# Side-chain swaps in a minibinder against an Arm DNA-binding domain-containing protein

The target was an Arm DNA-binding domain-containing protein from Alphaproteobacteria.

Target sequence: MPNYHLTKSKIDRIKATEKEVVYWDEALSGFGLRVKPSGVKSFVIQYRNRQTGRSKRKTLGRYGPTLSLNEAREMARGLLADVLRGADPVAEARSIRQSANMSDLAEQYLSEHA

Starting binder sequence: QFSADHQRVLEISYADLEYNLLYLRRRYGPGNPAVERKFRGRREEAAELAREALRRASAGATAEDLADVLGFSLSDYSDDDQ

Computed backbone of the complex, before any changes:
Amino acid sequence: MPNYHLTKSKIDRIKATEKEVVYWDEALSGFGLRVKPSGVKSFVIQYRNRQTGRSKRKTLGRYGPTLSLNEAREMARGLLADVLRGADPVAEARSIRQSANMSDLAEQYLSEHA
Amino acid sequence: QFSADHQRVLEISYADLEYNLLYLRRRYGPGNPAVERKFRGRREEAAELAREALRRASAGATAEDLADVLGFSLSDYSDDDQ
């Protein structure tokens, strides 16, 4: 995929296509914007786990009022720096999902909003 | 109908939000007012999106449709079972 100088104005002008596309940020390697055919835009990081060599991709959040480009890039910068030191954010998030409390959190959320 | 697949999508969404909070607290310290204010806003947005996802599930939407509303791709999580 071609690298882009991501800016708020460019992101706001990007239109959905028939297939999911990731626009990789020219300024921060491994950080990008995913645009789904529906038009939903979300930020991702992509990296290789230093121990296994496997490529990993993690969604940082949906672009919108609660998550700006600058906020997402700053988070991505920190996470990608942690990866260089041996961390694996995807594995850390999986551990949260597999904790005994995650099913309880989802159930509590459904009971509050159902 | 709401299914186990729909529940998994919601669990993924909540785990990613919890991960982000834990990361921000680790990076900027627990109790940082700006971090906590931002997190409340993101939790409110997540609740709105989950309500939309539930409405779509009741109307027959698939788990992949729900993931789309919530802003992620299920294919990124196919390795979670390894």

All structures and changes in binding described here were computed, not measured.

Trial 1. The outcome of D68L with G71R was a large predicted loss of binding. In the starting design, the first baseline, binder Asp68 lay against target Lys36 and hydrogen-bonded to target Ser38, while the backbone of binder Gly71, in a loop, bonded to target Arg34 and Ser42. The variant could not be placed reliably on the target. Removing an acid and adding an arginine probably suited this basic patch poorly, though neither swap was tested alone.

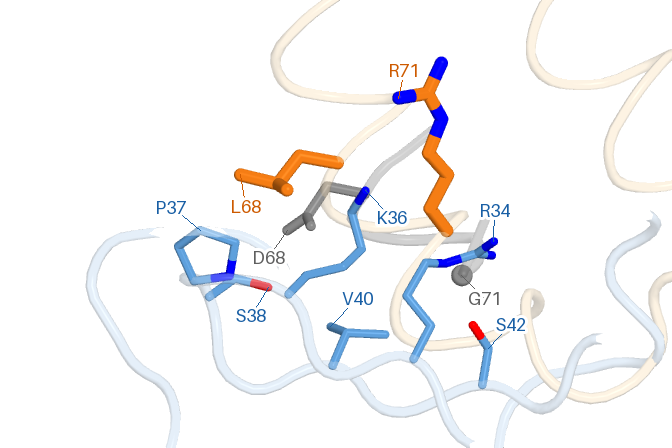
G71R and D68L overlaid on the earlier pose near target Arg34, Lys36, Ser38 and Ser42, with old side chains gray, new ones orange and target residues blue. Dashes in these pictures mark polar contacts in a single prediction; the text counts only contacts that most of the models share.

Trial 2. The binder was changed by N20D, and predicted binding was enhanced. Asn20, in binder helix 1, had hydrogen-bonded to the backbone of target Leu60. Aspartate instead formed a salt bridge with target Lys58, which binder Asp16 gave up, and stayed against target Met75. Position 20 may have been the better place from which to pair with that lysine. The variant became the baseline.

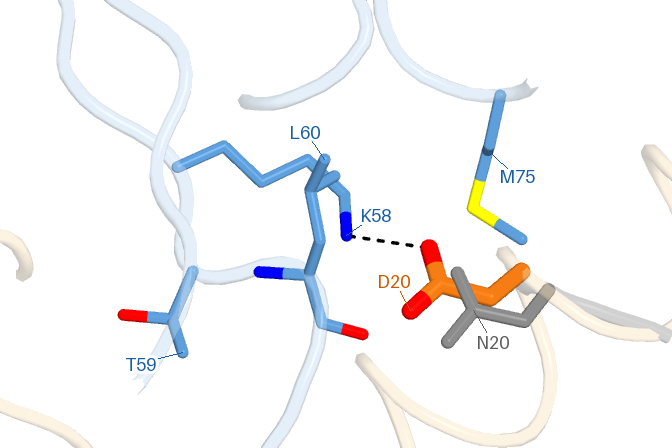
N20D beside target Lys58, Leu60 and Met75.

Trial 3. E11F with A47R was favorable for predicted binding. In binder helix 1, Glu11 had touched target Met102, and phenylalanine extended that contact to target Arg97 and Ala106. In helix 2, position 47 exchanged packing against target His113 for a salt bridge with target Glu112. Binder Asp16 and Tyr77 also engaged target Arg97, while some packing along helix 1 lapsed. The added nonpolar surface, the new charge pairs or both could have helped. Both swaps were carried forward.

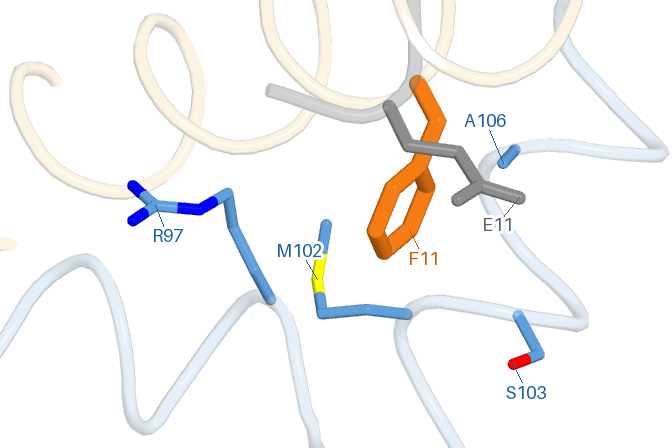
E11F among target Arg97, Met102 and Ala106.

Trial 4. The outcome of D20L with K38L was a steep loss of computed binding. Binder Asp20 had paired with target Lys58, and binder Lys38, in helix 2, had paired with target Glu71 and bonded to the backbone of target Thr66. Leucine side chains can make none of these polar interactions. No dependable pose emerged, and this trial could not divide the blame. The baseline stood.

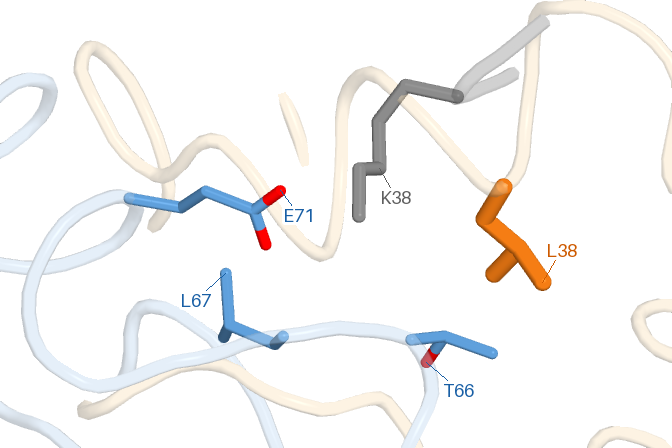
K38L overlaid on the earlier pose near target Thr66, Leu67 and Glu71.

Trial 5. Binder helix 1 was changed by E18L and Y23M, and modelled binding was impaired. Binder Glu18 had rested on target Leu105, which leucine only grazed. Binder Tyr23 had covered target Met75 and Leu79 and hydrogen-bonded to the target backbone at Gly78 and Leu79, whereas methionine kept only the Leu79 packing. Losing the ring and hydroxyl was a plausible cost, despite new salt bridges elsewhere. Neither swap was kept.

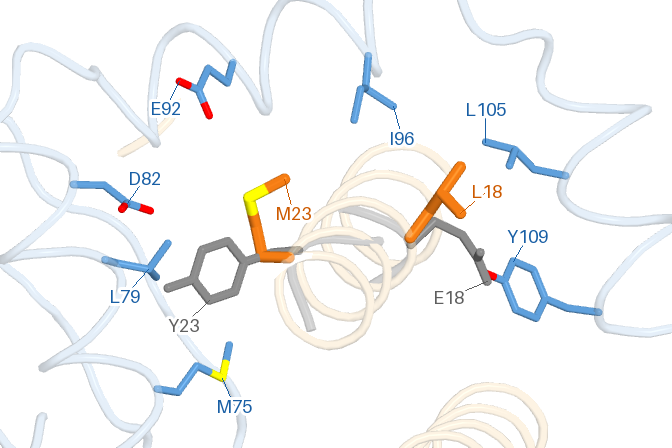
Y23M and E18L with target Met75, Leu79, Ile96, Leu105 and Tyr109.

Trial 6. L22R with R43F was predicted to be neutral for binding. Binder Arg22 settled against target Ile96, which leucine had scarcely reached, and binder Phe43 met target Tyr109, where arginine had lacked a lasting partner. Binder Phe11, meanwhile, lost touch with target Arg97. The added contacts brought no clear benefit, and the baseline was retained.

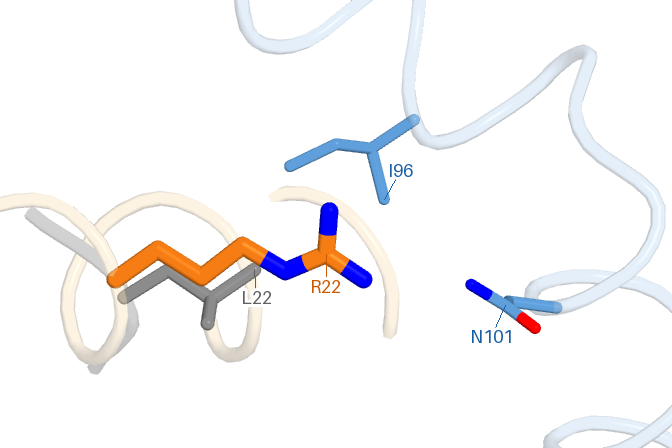
L22R near target Ile96 and Asn101.

Trial 7. The outcome of D20L alone was a large loss of predicted binding, again without a reliable pose. This swap was therefore enough to produce a loss like that of trial 4. Asparagine and aspartate had each found a polar partner on the target, the Leu60 backbone or Lys58, which suggested that the site needed a polar group even with nonpolar target Met75 alongside. The baseline kept Asp20.

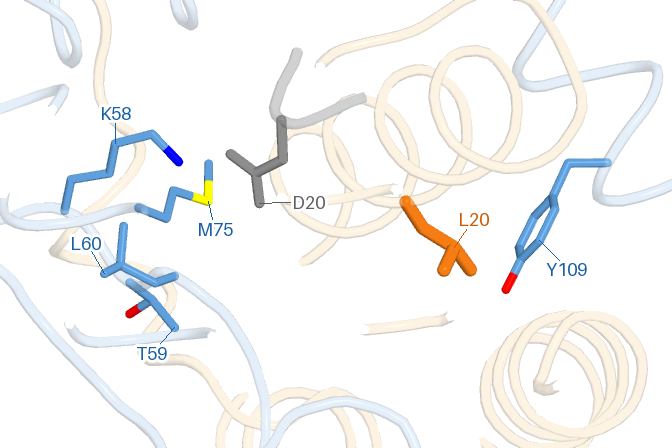
D20L overlaid on the earlier pose beside target Lys58, Leu60 and Met75.

Trial 8. The binder was changed by A50N and D80N, and weaker predicted binding followed. Asp80, in binder helix 4, had formed salt bridges with target Arg94 and Arg97, but the similarly sized, uncharged asparagine held no stable contact. Binder Asp16 and Tyr77 also let go of target Arg97. Binder Asn50 merely brushed target His113, where alanine had made no lasting contact, so the missing charge seemed the likelier cause. Both swaps were dropped.

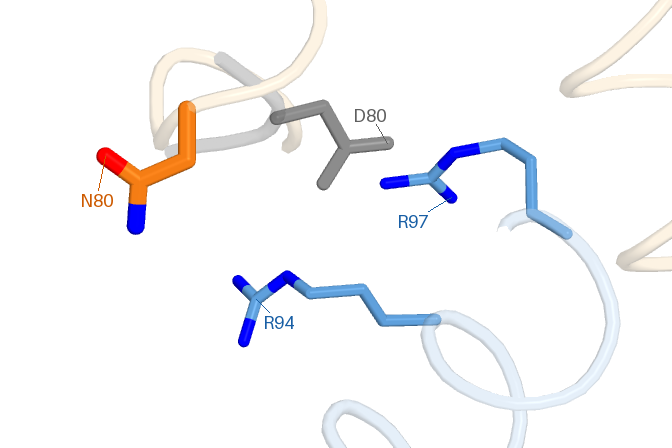
D80N with target Arg94 and Arg97.

Trial 9. F11N with D79A was neutral for computed binding. Binder Asn11 retained target Met102 but not Arg97 or Ala106, and binder position 79 lost its salt bridge to target Arg54 and its backbone bond to target Arg94. New packing by binder Ile12, Tyr14 and Ala15 may have compensated. Neither Phe11 nor Asp79 appeared essential, although both stayed in the baseline.

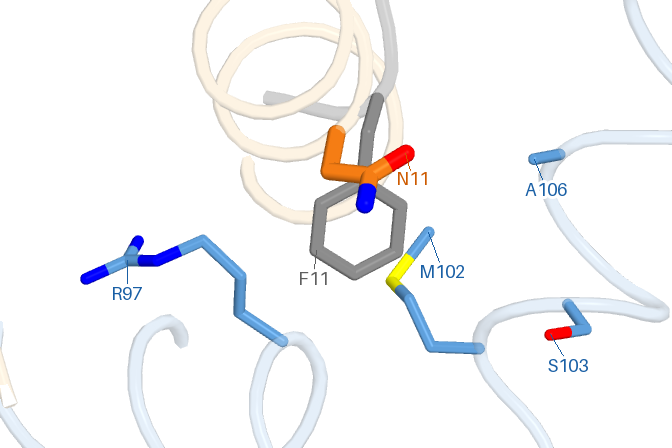
F11N among target Arg97, Met102 and Ala106.

Trial 10. The outcome of V69W was no real change in predicted binding. This position in binder helix 3 hydrogen-bonded to target Arg62 through its backbone, with either valine or tryptophan. A main-chain bond can survive a change of side chain, which probably explained the tolerance. The swap was not adopted.

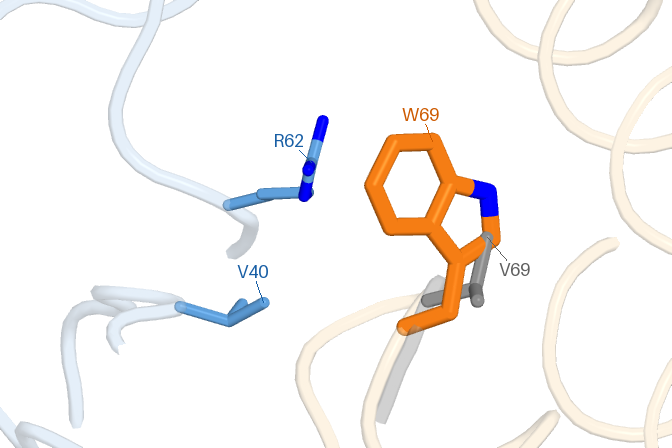
V69W near target Val40 and Arg62.

Trial 11. The binder was changed by R51L and Y77A, and modelled binding was severely impaired. Binder Arg51 had only skimmed target His113, whereas Tyr77, in binder helix 4, had lain against target Arg97. Neither replacement held a contact, and the salt bridge from binder Asp16 to that arginine also disappeared. An aromatic ring offers arginine a broad surface that alanine lacks, making Y77A the stronger suspect. The baseline was unchanged.

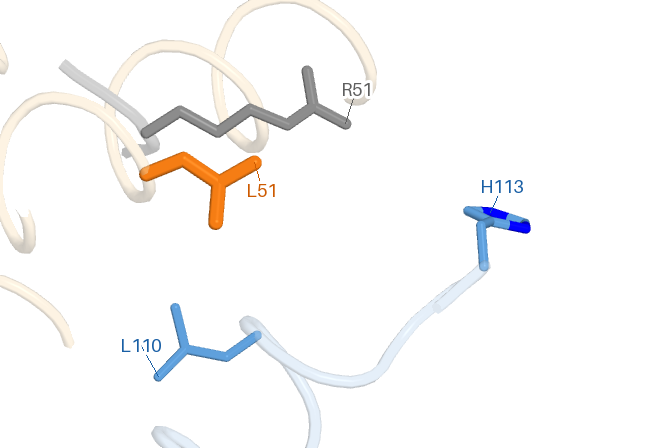
R51L near target Leu110 and His113.

Trial 12. R27N with Y77R was strongly unfavorable for predicted binding. Binder position 27 lost only a glancing contact with target Gly78. Binder Arg77 gave up the packing on target Arg97 and hardly reached target Arg57, while binder Ser73 lost its hydrogen bonds to target Glu20 and Lys36. A positive charge was probably unwelcome among the target's arginines. Suspicion again fell on position 77, though it was never changed alone. Both swaps were discarded.

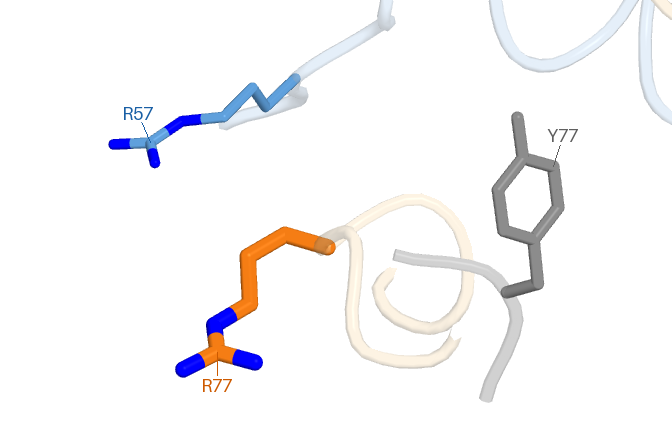
Y77R near target Arg57, with the old binder overlaid on the new pose.

Trial 13. The outcome of L21Y with K38L was a gain in predicted binding. Binder position 21 had no persistent target contact before or after. Binder Leu38 surrendered lysine's bonds to target Thr66 and Glu71 and only lightly touched those residues and target Leu67. The contacts did not explain the gain, but the lysine was evidently dispensable in this setting. Both swaps entered the baseline.

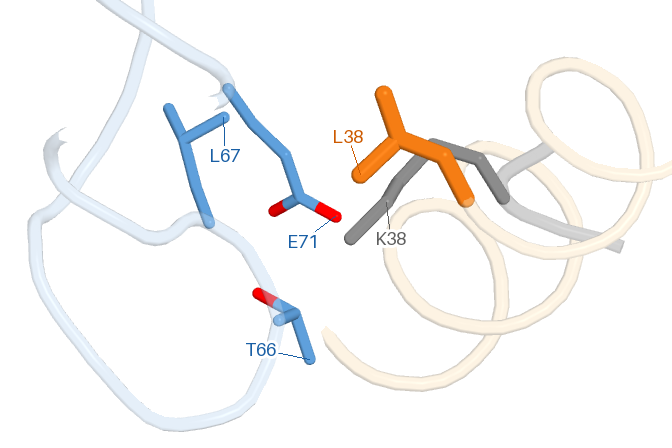
K38L beside target Thr66, Leu67 and Glu71.

Trial 14. The binder was changed by S73D, with no net effect on computed binding. Ser73, in the binder's loop, had hydrogen-bonded to target Glu20 and Lys36. Aspartate formed a salt bridge with the lysine but brought its negative charge close to the glutamate, so attraction and repulsion may have cancelled. Serine was retained.

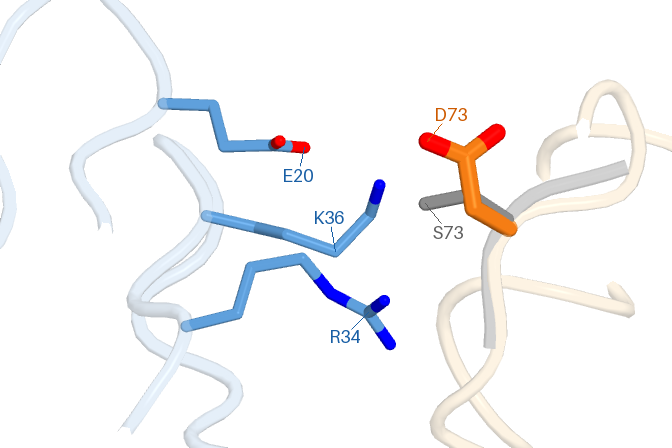
S73D with target Glu20, Arg34 and Lys36.

Trial 15. L38Y was unfavorable for predicted binding. Tyrosine pressed against target Leu67 and Glu71 more fully than leucine had. However, binder Asp16, Leu24 and Leu49 lost their packing on target Arg97, Met75 and Arg62, respectively. The bulkier ring may have shifted the binder, improving local contact at the expense of the wider fit. The baseline kept Leu38.

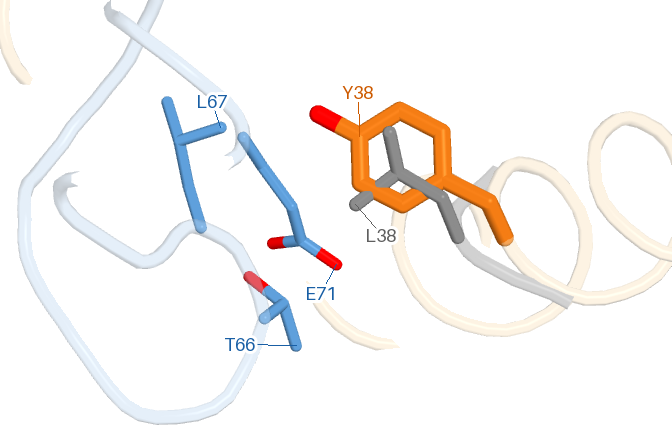
L38Y beside target Thr66, Leu67 and Glu71.

Trial 16. The outcome of Y14T was no appreciable change in modelled binding. Threonine in binder helix 1 met target Leu105 and Tyr109, as tyrosine had, and binder Ala46 gained contact with target Tyr109. This patch apparently did not require an aromatic ring at position 14. The baseline remained as it was.

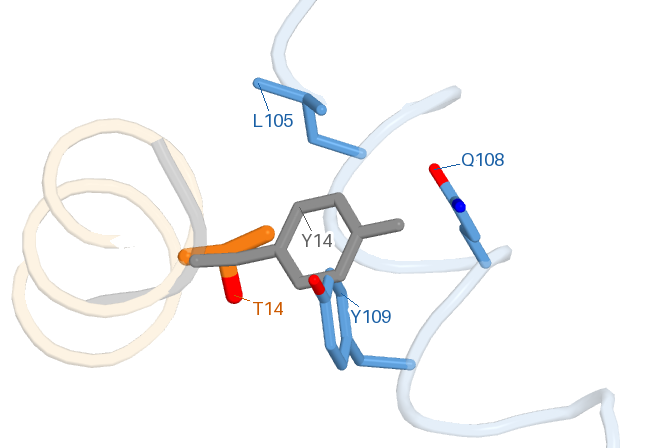
Y14T near target Leu105, Gln108 and Tyr109.

Trial 17. The binder was changed by L24A, and predicted binding stayed about level. Shortening this helix 1 side chain removed its contact with target Met75, while binder Arg27 came to rest on target Gly78. The leucine's contribution was presumably small or offset. The swap was not carried forward.

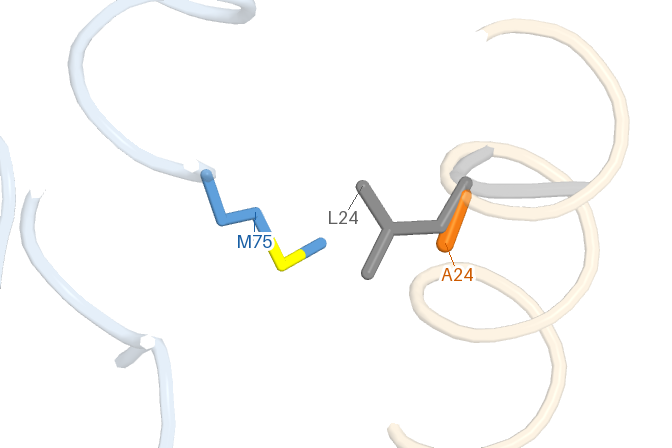
L24A beside target Met75.

The best design came from trial 13 and carried E11F, N20D, L21Y, K38L and A47R. It was predicted to bind far better than the starting design, through a confidently modelled interface.

Final binder sequence: QFSADHQRVLFISYADLEYDYLYLRRRYGPGNPAVERLFRGRREEARELAREALRRASAGATAEDLADVLGFSLSDYSDDDQ

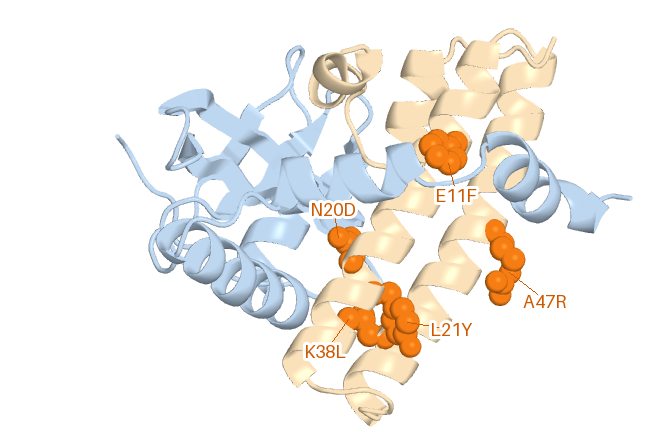
The whole final complex, with the target pale blue, the binder pale orange and the side chains that differ from the start shown as orange spheres.

The predictions favored a binder that met the target's basic residues with well-placed acids. The clearest case was binder position 20, facing target Lys58, where aspartate outperformed asparagine and leucine fared far worse. Paired swaps also supported an acid at binder position 80, facing target Arg94 and Arg97, and tyrosines at binder positions 77, against target Arg97, and 23, against target Leu79. The binder segment from Asp68 to Ser73 supplied polar and backbone bonds around target Arg34 and Lys36, and did far better with Asp68 and Gly71 in place. Binder Tyr19, Arg42, Glu45 and Asp76 also sat in the interface but were never varied.

The other retained swaps were favored only as pairs: E11F with A47R, whose salt bridge was absent from the final model, and L21Y with K38L. Binder positions 14, 24 and 69 each tolerated a marked change in size. The predictions argued against leucine at binder position 20 and tyrosine at 38 and, less directly, against removing the rings at 23 and 77, neutralizing position 80, or placing arginine at 71 or 77, next to the target's own arginines.